Interviewer: The target is an alphaproteobacterial protein containing the C-terminal subdomain of a tRNA uridine 5-carboxymethylaminomethyl modification enzyme: MKQLNSAREFALNNKATPNELISYGINVNKDGQRRSIFDLLRYPDVTITVLSKVWPELGSIDPLVIEQLEIDASYAGYIERQDADIRAFRKDEALKLPSSLDYASVPSLSNEIVQKLNQSRPDTLGAASRISGVTPAALVSLLRYVRRLDKNDAA

The starting design is a 67-residue minibinder: DDLFRRLLFSPAGREAVREARRQFREVRELFRESGGDPDEDDPDYVFALALINLRFLRFLERQARQQ

Predicted structure:
């Protein structure tokens, strides 16, 4: 508990700009805003290990405390974005999927996911999103593919 | 807040966070392979973020009701 509070305080009080982070391979929004270590931890490819190259003090923190800090930062990020995320999902969940869609033509879908989509043939992207084992990456590939078809058809 | 934080540090909550971070990393790699950076202005990227976050929050809400 006390180690976590100390680590959280350090993470909140130490900041860097996106430009300072680029040289360490850390790619975040390039808006010029200084971001705390705590804010940076919400990015999943930004770990304490990566950040310890910028702030060596992080390397001495107990690994269990590190995991707890990453979880805490992730939760704060989810709550902060909750309303926007609900609106974004509801905007796209009604996207209709063509009944004749060839799922094998959608890039980056595994054979298992193609089989599941063919079995269910969901009417909407929201229905597809509720199929067990259909990953967010697969749904994005599906969304992008269908949006490309819609633009061509509507044009 | 206190209930959701307690659930996060349970074994199930920790695994759910790891899974959400894994899925988010996979989505970011997808967009990098397209020759660009993941961008919060890209509506397809925002959809992926929303889906991951909403699945995670639904898990926490379900766990809270079982309490």
């Amino acid at each position: 508990m006390k180690q976590l509070n100390s680590a959280r305080e350090f993470a909140l009080n130490n900041k860097a700009t996106p430009n300072e982070l680029i040289s360490y391979g850390i790619n975040v929004n390039k808006d010029g805003q200084r971001r705390s270590i705590f804010d940076l931890l919400r990015y999943p490819d930004v770990t304490i290990t990566v950040l310890s190259k910028v702030w060596p003090e992080l390397g001495s923190i107990d690994p269990l405390v590190i995991e707890q800090l990453e979880i805490d930062a992730s939760y704060a990020g989810y709550i902060e974005r909750q309303d926007a995320d609900i609106r974004a999902f509801r905007k796209d969940e009604a996207l209709k999927l063509p009944s004749s869609l060839d799922y094998a033509s959608v890039p980056s879908l595994s054979n298992e996911i193609v089989q599941k989509l063919n079995q269910s043939r969901p009417d909407t992207l929201g229905a597809a999103s509720r199929i067990s084992g259909v990953t967010p990456a697969a749904l994005v590939s599906l969304l992008r593919y269908v949006r490309r078809l819609d633009k061509n058809d509507a044009a | 807040d206190d209930l959701f934080r307690r659930l996060l540090f349970s074994p199930a909550g920790r695994e759910a966070v790891r899974e959400a971070r894994r899925q988010f990393r996979e989505v970011r790699e997808l967009f990098r392979e397209s020759g660009g950076d993941p961008d919060e202005d890209d509506p397809d990227y925002v959809f992926a973020l929303a889906l991951i976050n909403l699945r995670f929050l639904r898990f926490l809400e379900r766990q809270a009701r079982q309490q």

Where do they meet?

Designer: The binder's three helices cover a largely helical site. One target stretch runs from Glu67 through Ile71, Tyr75 and Tyr78 to Asp85 and Phe89. Another offers nonpolar Pro136, Ala137 and Val140 beside positive Arg144 and Arg147. All structures and binding effects here are model predictions, not experimental findings.

Interviewer: The first round is Val27Lys. The binder's valine rests on target Pro136 and Ala137. Might the variant be expected to bind more poorly?

Designer: Yes, far poorer binding is expected, and no reliable pose emerges. That nonpolar patch probably cannot accommodate a long, charged side chain.

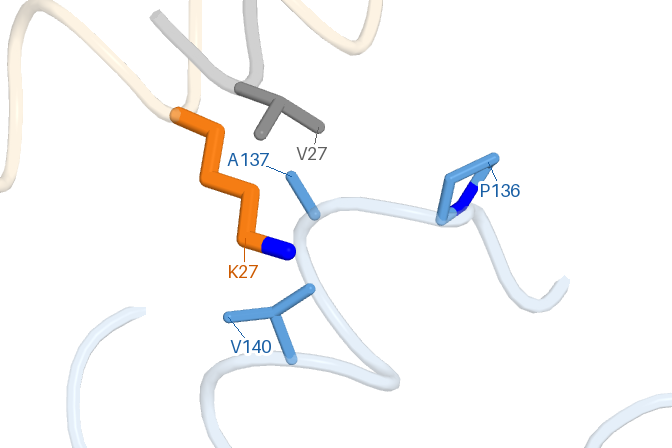
Val27Lys laid onto the earlier pose, with the old side chain gray, the new one orange, and target Pro136, Ala137 and Val140 blue. The close-ups each come from a single predicted structure, whose polar contacts are dashed; the text goes by what most predictions agree on, which may be fewer bonds.

Interviewer: Binder Arg21 touches target Pro44 and hydrogen-bonds to Ser74 and the Leu41 backbone. Which binds more tightly, Arg21Leu or the starting design?

Designer: The starting design, by prediction. The variant cannot be placed with confidence, perhaps because leucine lacks arginine's reach and hydrogen-bond donors.

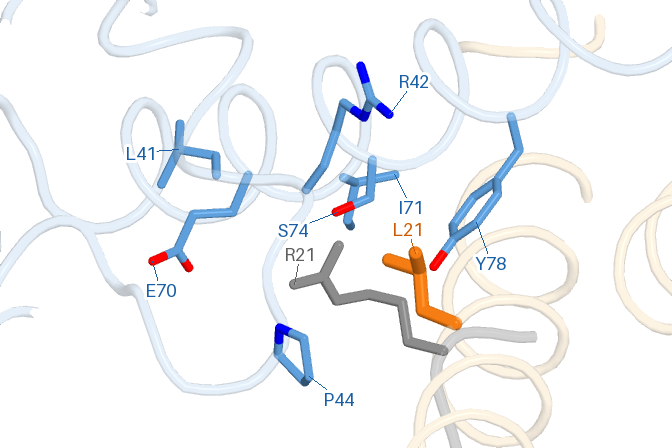
Arg21Leu near target Leu41, Pro44, Glu70 and Ser74.

Interviewer: Gly36, in a binder loop, has no steady target contact. Would Gly36Glu make a stronger or weaker binder?

Designer: A stronger one in the model, so it becomes the running best. Glu36 forms a salt bridge with target Arg144, which loses its hydrogen bond to binder Ser34. The charge pair is presumably the better trade.

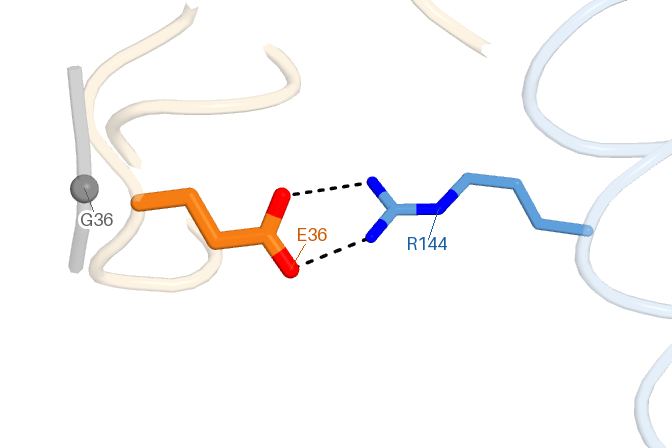
Gly36Glu beside target Arg144.

Interviewer: Phe4, in the binder's first helix, lies against target Tyr75. Does Phe4Tyr outperform the running best?

Designer: No, they should perform alike, so phenylalanine stays. Tyrosine only grazes Tyr75, and its hydroxyl appears to add nothing.

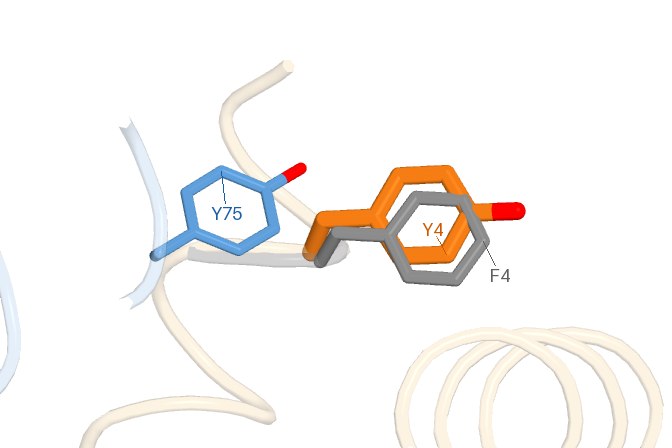
Phe4Tyr beside target Tyr75.

Interviewer: Next is Ser10Thr/Asn53Arg. Loop residue Ser10 has no steady partner, while Asn53, in the third helix, touches target Tyr78 and hydrogen-bonds to Asp85. Might binding be poorer?

Designer: No, it is predicted to improve, and both substitutions carry forward. Thr10 still has no partner. Arg53 keeps the Tyr78 contact and forms a salt bridge with Asp85, despite lying against the target's positive Arg81. That bridge is a plausible cause, though neither substitution is tested alone.

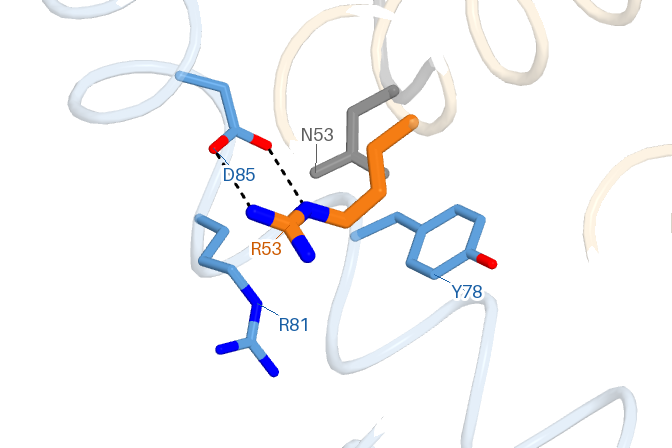
Asn53Arg among target Tyr78, Arg81 and Asp85.

Interviewer: Binder Arg28 pairs with target Asp45, and binder Phe47 nestles among target Phe89, Asp92, Leu125 and Leu143. Compare Arg28Tyr/Phe47Glu with the running best: which binds more tightly?

Designer: The running best, by a wide predicted margin. The variant has no dependable pose. Putting a carboxylate in a mostly oily pocket near Asp92 is probably costly, but removing the salt bridge could also matter.

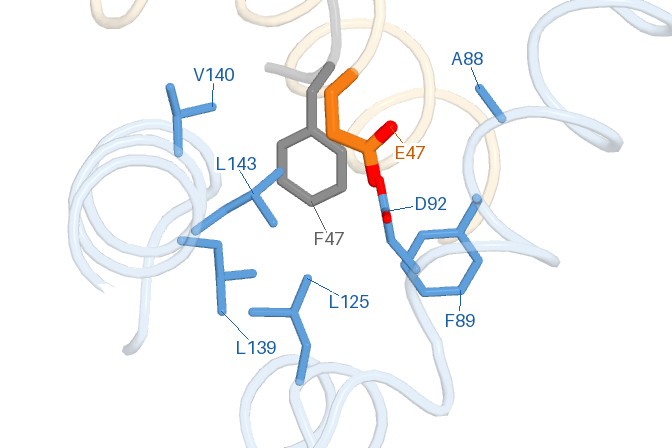
Phe47Glu among target Phe89, Asp92, Leu125 and Leu143.

Interviewer: Consider Phe31Ala/Glu36Ser/Asp44Glu/Leu60Phe. On the target, Phe31 touches Val140 and Arg144, Glu36 pairs with Arg144, Asp44 pairs with Arg144 and Arg147, and Leu60 meets Tyr75. Stronger or weaker?

Designer: Neither; predicted binding is comparable, and the set is not kept. Ala31 and Ser36 only brush Arg144, Glu44 bridges to Arg144 alone, and Phe60 has no steady contact. New salt bridges from binder Glu40 and Asp41 to target Arg81 may offset those losses.

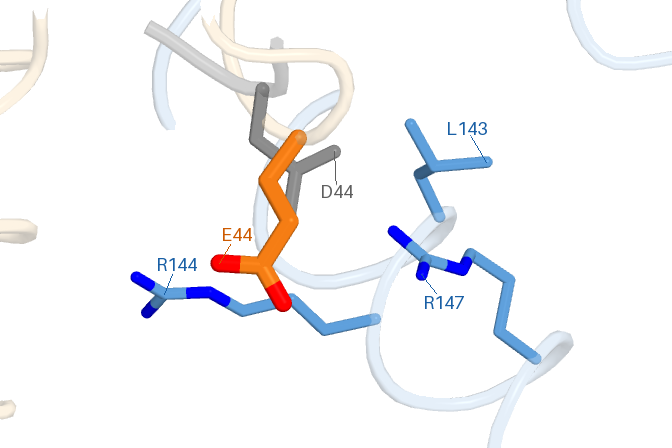
Asp44Glu near target Leu143, Arg144 and Arg147.

Interviewer: Now take Leu8Glu/Gln23His/Leu30Val/Glu40Asp. Leu8 touches target Ile71 and Tyr75, Gln23 meets target Pro136, Leu30 covers target Ala137, Val140 and Ser141, and Glu40 hydrogen-bonds to target Asn29. Does this outperform the running best?

Designer: Yes, it is predicted to bind far better, and all four carry forward. Glu8 lies against target Gln68, though near negative Asp72. His23 spans target Thr135 and Pro136, Val30 retains Ala137 and Val140, and Asp40 has no steady partner. Binder Phe4 also gains target Ile71 and Asp72, and binder Phe9 gains target Leu4. This repacking may help, but the round cannot apportion credit.

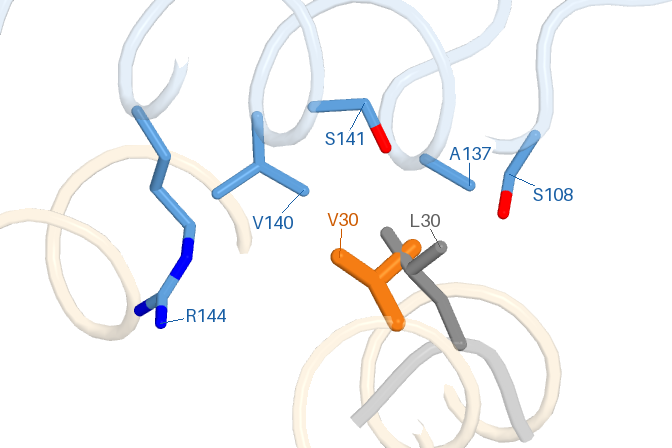
Leu30Val near target Ala137, Val140 and Ser141.

Interviewer: What about Arg14Tyr/Val30Thr/Phe31Ser/Leu57Tyr? Arg14 pairs with target Glu67, Val30 and Phe31 share target Val140, and Leu57 sits among target Tyr75, Tyr78, Ile79 and Gln82. Might binding be poorer?

Designer: Yes, much poorer binding is expected, with no trustworthy pose. Losing a charge pair, making two nonpolar contacts polar and crowding position 57 could each contribute.

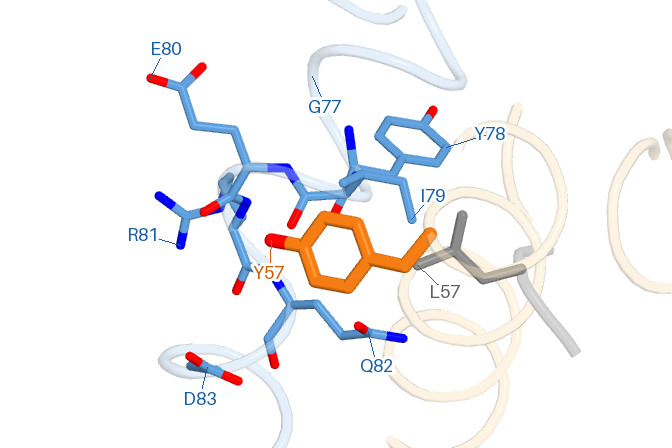
Leu57Tyr laid onto the earlier pose, near target Tyr78, Ile79 and Gln82.

Interviewer: Glu8Leu restores the binder's original loop residue, where glutamate touches target Gln68 near Asp72. Which binds more tightly, this or the running best?

Designer: The running best is predicted to. Leu8 finds no steady contact, and the packing recently gained by binder Phe4 and Phe9 disappears. Glutamate seems to favor that arrangement of its neighbors, despite the nearby like charge.

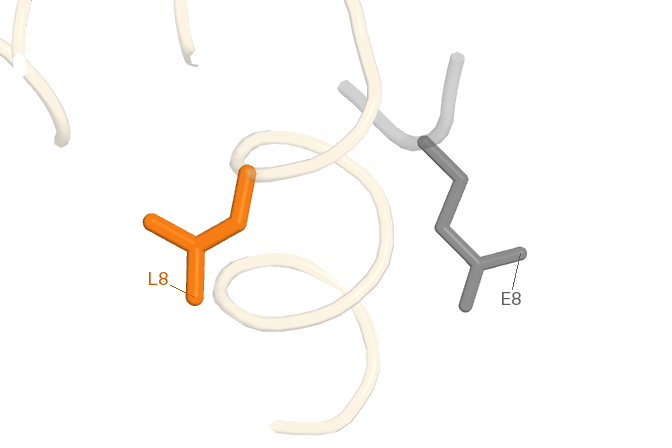
Glu8Leu with the old binder laid onto the new pose and no target residue close enough to draw.

Interviewer: Glu8Leu/Gln63Lys replaces that same glutamate and a third-helix residue with no steady contact. Would you call the result stronger or weaker?

Designer: Weaker, in the model. Leu8 now reaches target Ile71 and Tyr75, but binder Phe4 again loses target Ile71 and Asp72. Lys63 finds no partner and apparently offers no rescue.

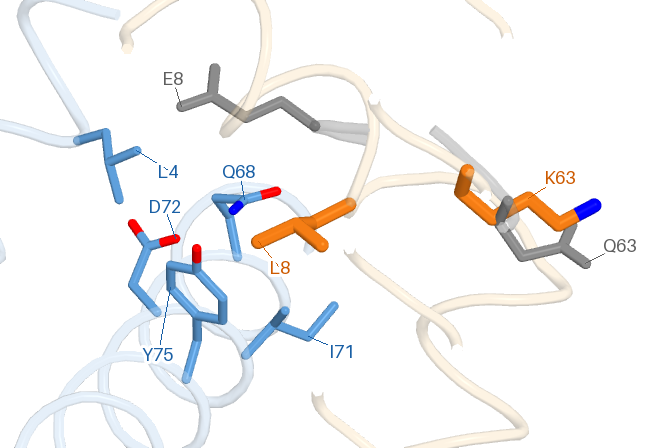
Glu8Leu/Gln63Lys with target Gln68, Ile71, Asp72 and Tyr75.

Interviewer: Phe31, in the binder's second helix, rests on target Val140 and Arg144. Does Phe31Ile outperform the running best?

Designer: No, it is predicted to fall far short. Isoleucine hardly reaches either residue, and distant contacts shift. Its branched shape may fit poorly where a flat ring lies well. Losing the ring may not be the whole story, since alanine is tolerated in the earlier combination.

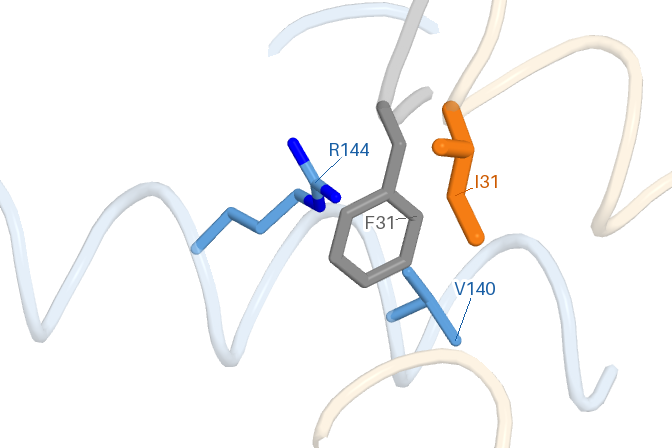
Phe31Ile beside target Val140 and Arg144.

Interviewer: Gly13Ile/Phe31Arg replaces that ring and a second-helix glycine that skims target Ile71. Might this bind more poorly?

Designer: Yes, a large loss is expected. Ile13 meets target Tyr75, while Arg31 puts positive charge near target Arg144. Repulsion is a reasonable suspect, though added bulk at position 13 could share the blame.

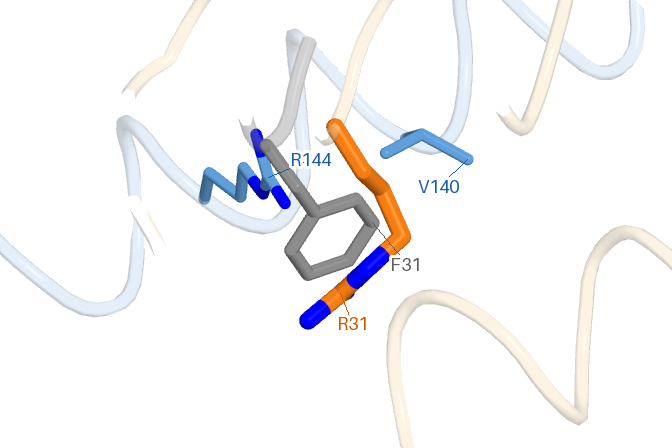
Phe31Arg beside target Val140 and Arg144.

Interviewer: Next comes Arg14Lys/Leu51Val/Arg53His/Phe56Tyr. The arginines pair with target Glu67 and Asp85 respectively. Leu51 touches target Phe89, Pro136 and Leu139, and Phe56 touches target Ser74, Tyr75 and Tyr78. Which binds more tightly, this or the running best?

Designer: The predictions strongly favor the running best. Lys14 loses its salt bridge, His53 trades its bridge for a hydrogen bond, and Tyr56 keeps only Tyr75. Val51 retains its partners. Several weakened contacts probably add up.

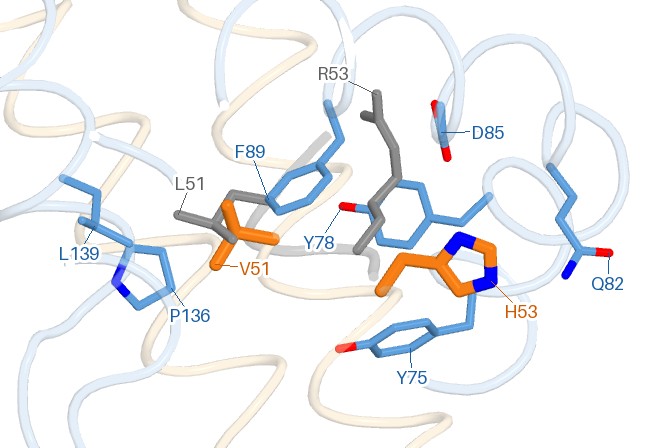
Arg53His/Leu51Val with target Tyr78, Asp85, Phe89, Pro136 and Leu139.

Interviewer: Asp1, at the binder's tip, has no steady contact. Would Asp1Ser be stronger or weaker?

Designer: Neither; computed binding is comparable, so aspartate stays. Serine merely brushes target Tyr75, suggesting that this position contributes little.

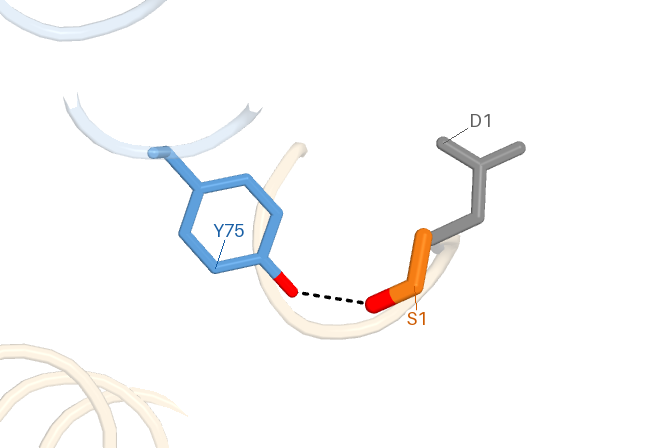
Asp1Ser near target Tyr75.

Interviewer: Binder Glu8 and Phe9 both touch target Gln68. Phe9 also hydrogen-bonds to it through the backbone and contacts target Leu4. Does Glu8Leu/Phe9Thr outperform the running best?

Designer: No, far weaker binding is predicted. Leu8 returns to target Ile71 and Tyr75, Thr9 scarcely meets Gln68, and binder Phe4 loses packing. Changing both loop residues probably unsettles this end of the interface.

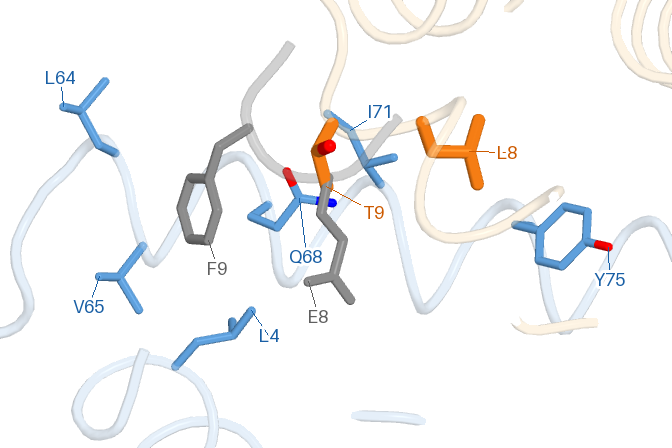
Glu8Leu/Phe9Thr near target Leu4, Gln68, Ile71 and Tyr75.

Interviewer: Ala50, in the binder's third helix, sits against target Asp85. Might Ala50Ser bind more poorly?

Designer: Yes, far poorer binding is expected. Serine keeps the contact and adds a hydrogen bond to Asp85, so the contacts do not explain the loss. Stripping water from the hydroxyl may cost more than the bond returns.

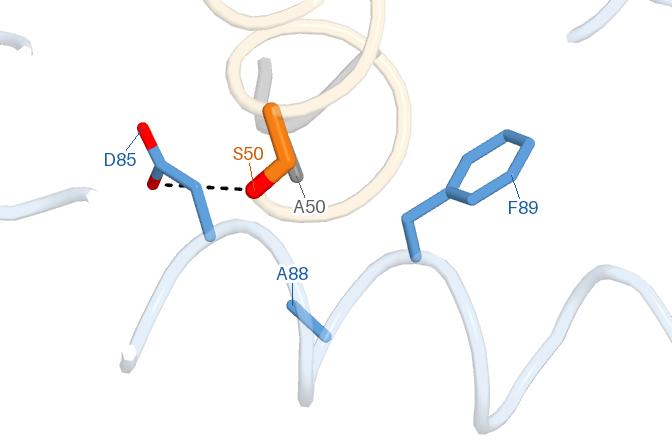
Ala50Ser near target Asp85, Ala88 and Phe89.

Interviewer: Glu8Leu/Phe31Ile replaces the glutamate on target Gln68 and the ring on target Val140 and Arg144. Does this or the running best bind more tightly?

Designer: The running best, by a large computed margin. Leu8 contacts target Ile71 and Tyr75, while Ile31 just grazes Val140. Some starting contacts return, but each substitution is unfavorable alone, and neither appears to compensate for the other.

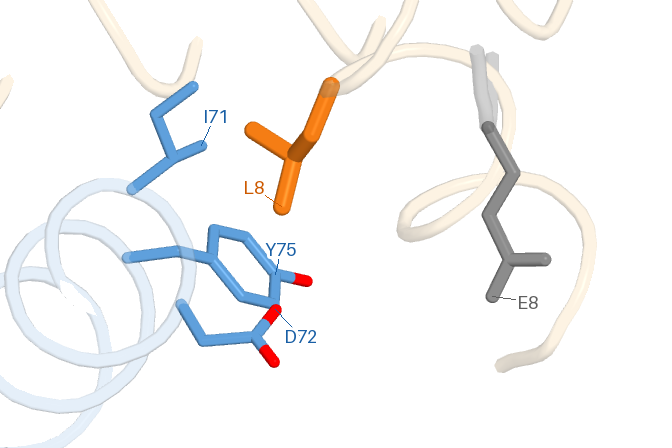
Glu8Leu with the old binder laid onto the new pose, near target Ile71, Asp72 and Tyr75.

Interviewer: And Phe9Thr alone, replacing the ring against target Leu4 and Gln68: stronger or weaker?

Designer: Weaker, by prediction. The backbone hydrogen bond to Gln68 survives but the packing goes, suggesting that the ring itself is useful.

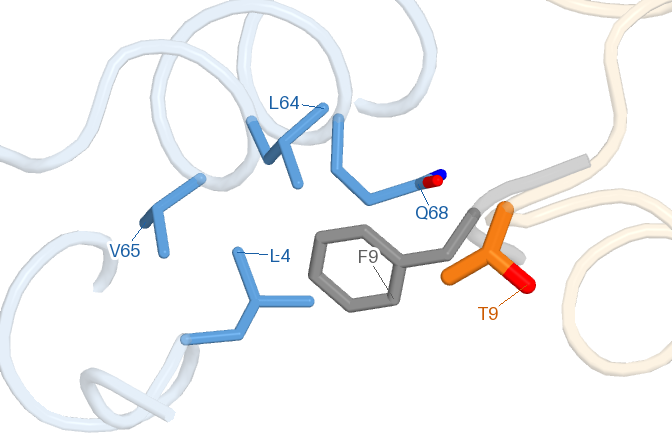
Phe9Thr near target Leu4, Leu64, Val65 and Gln68.

Interviewer: Which design is best overall?

Designer: The one carrying Leu8Glu/Ser10Thr/Gln23His/Leu30Val/Gly36Glu/Glu40Asp/Asn53Arg. It has a confidently modelled interface and is predicted to bind far better than the start. Its sequence is: DDLFRRLEFTPAGREAVREARRHFREVREVFRESGEDPDDDDPDYVFALALIRLRFLRFLERQARQQ

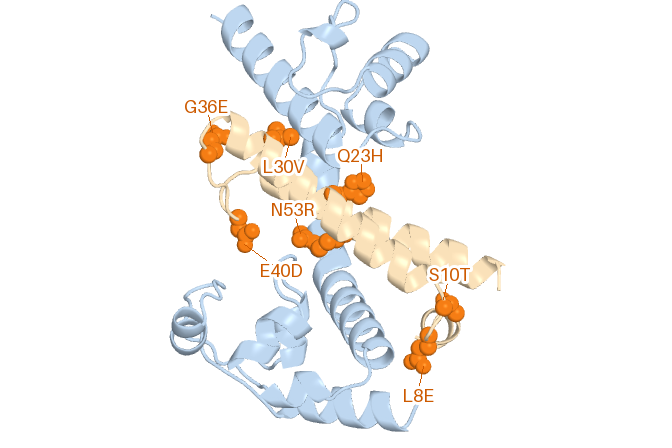
The final complex, with the target pale blue, the binder pale orange and side chains that differ from the start as orange spheres.

Interviewer: What does this target want from a binder?

Designer: The predictions favor a nonpolar core. Binder Val27 and Val30 cover the target's Pro136, Ala137 and Val140 patch, Phe47 and Leu51 gather around target Phe89, and Phe56 and Leu57 meet target Tyr75 and Tyr78. They also favor aromatic rings at binder positions 4, 9 and 31, and a small alanine at 50.

Around that core, they favor complementary charges: binder Glu36 and Asp44 facing target Arg144 and Arg147, and binder Arg14, Arg21 and Arg53 facing target Glu67, Glu70 and Asp85. Glutamate beats leucine at binder position 8, apparently through its neighbors' packing. Support for positions 14, 30, 44, 47, 51, 53, 56 and 57 is less direct, because they change only in combinations.

The predictions argue against charged residues on the nonpolar patches, leucine at 21, threonine at 9, isoleucine and probably arginine at 31, and serine at 50, even though it adds a hydrogen bond.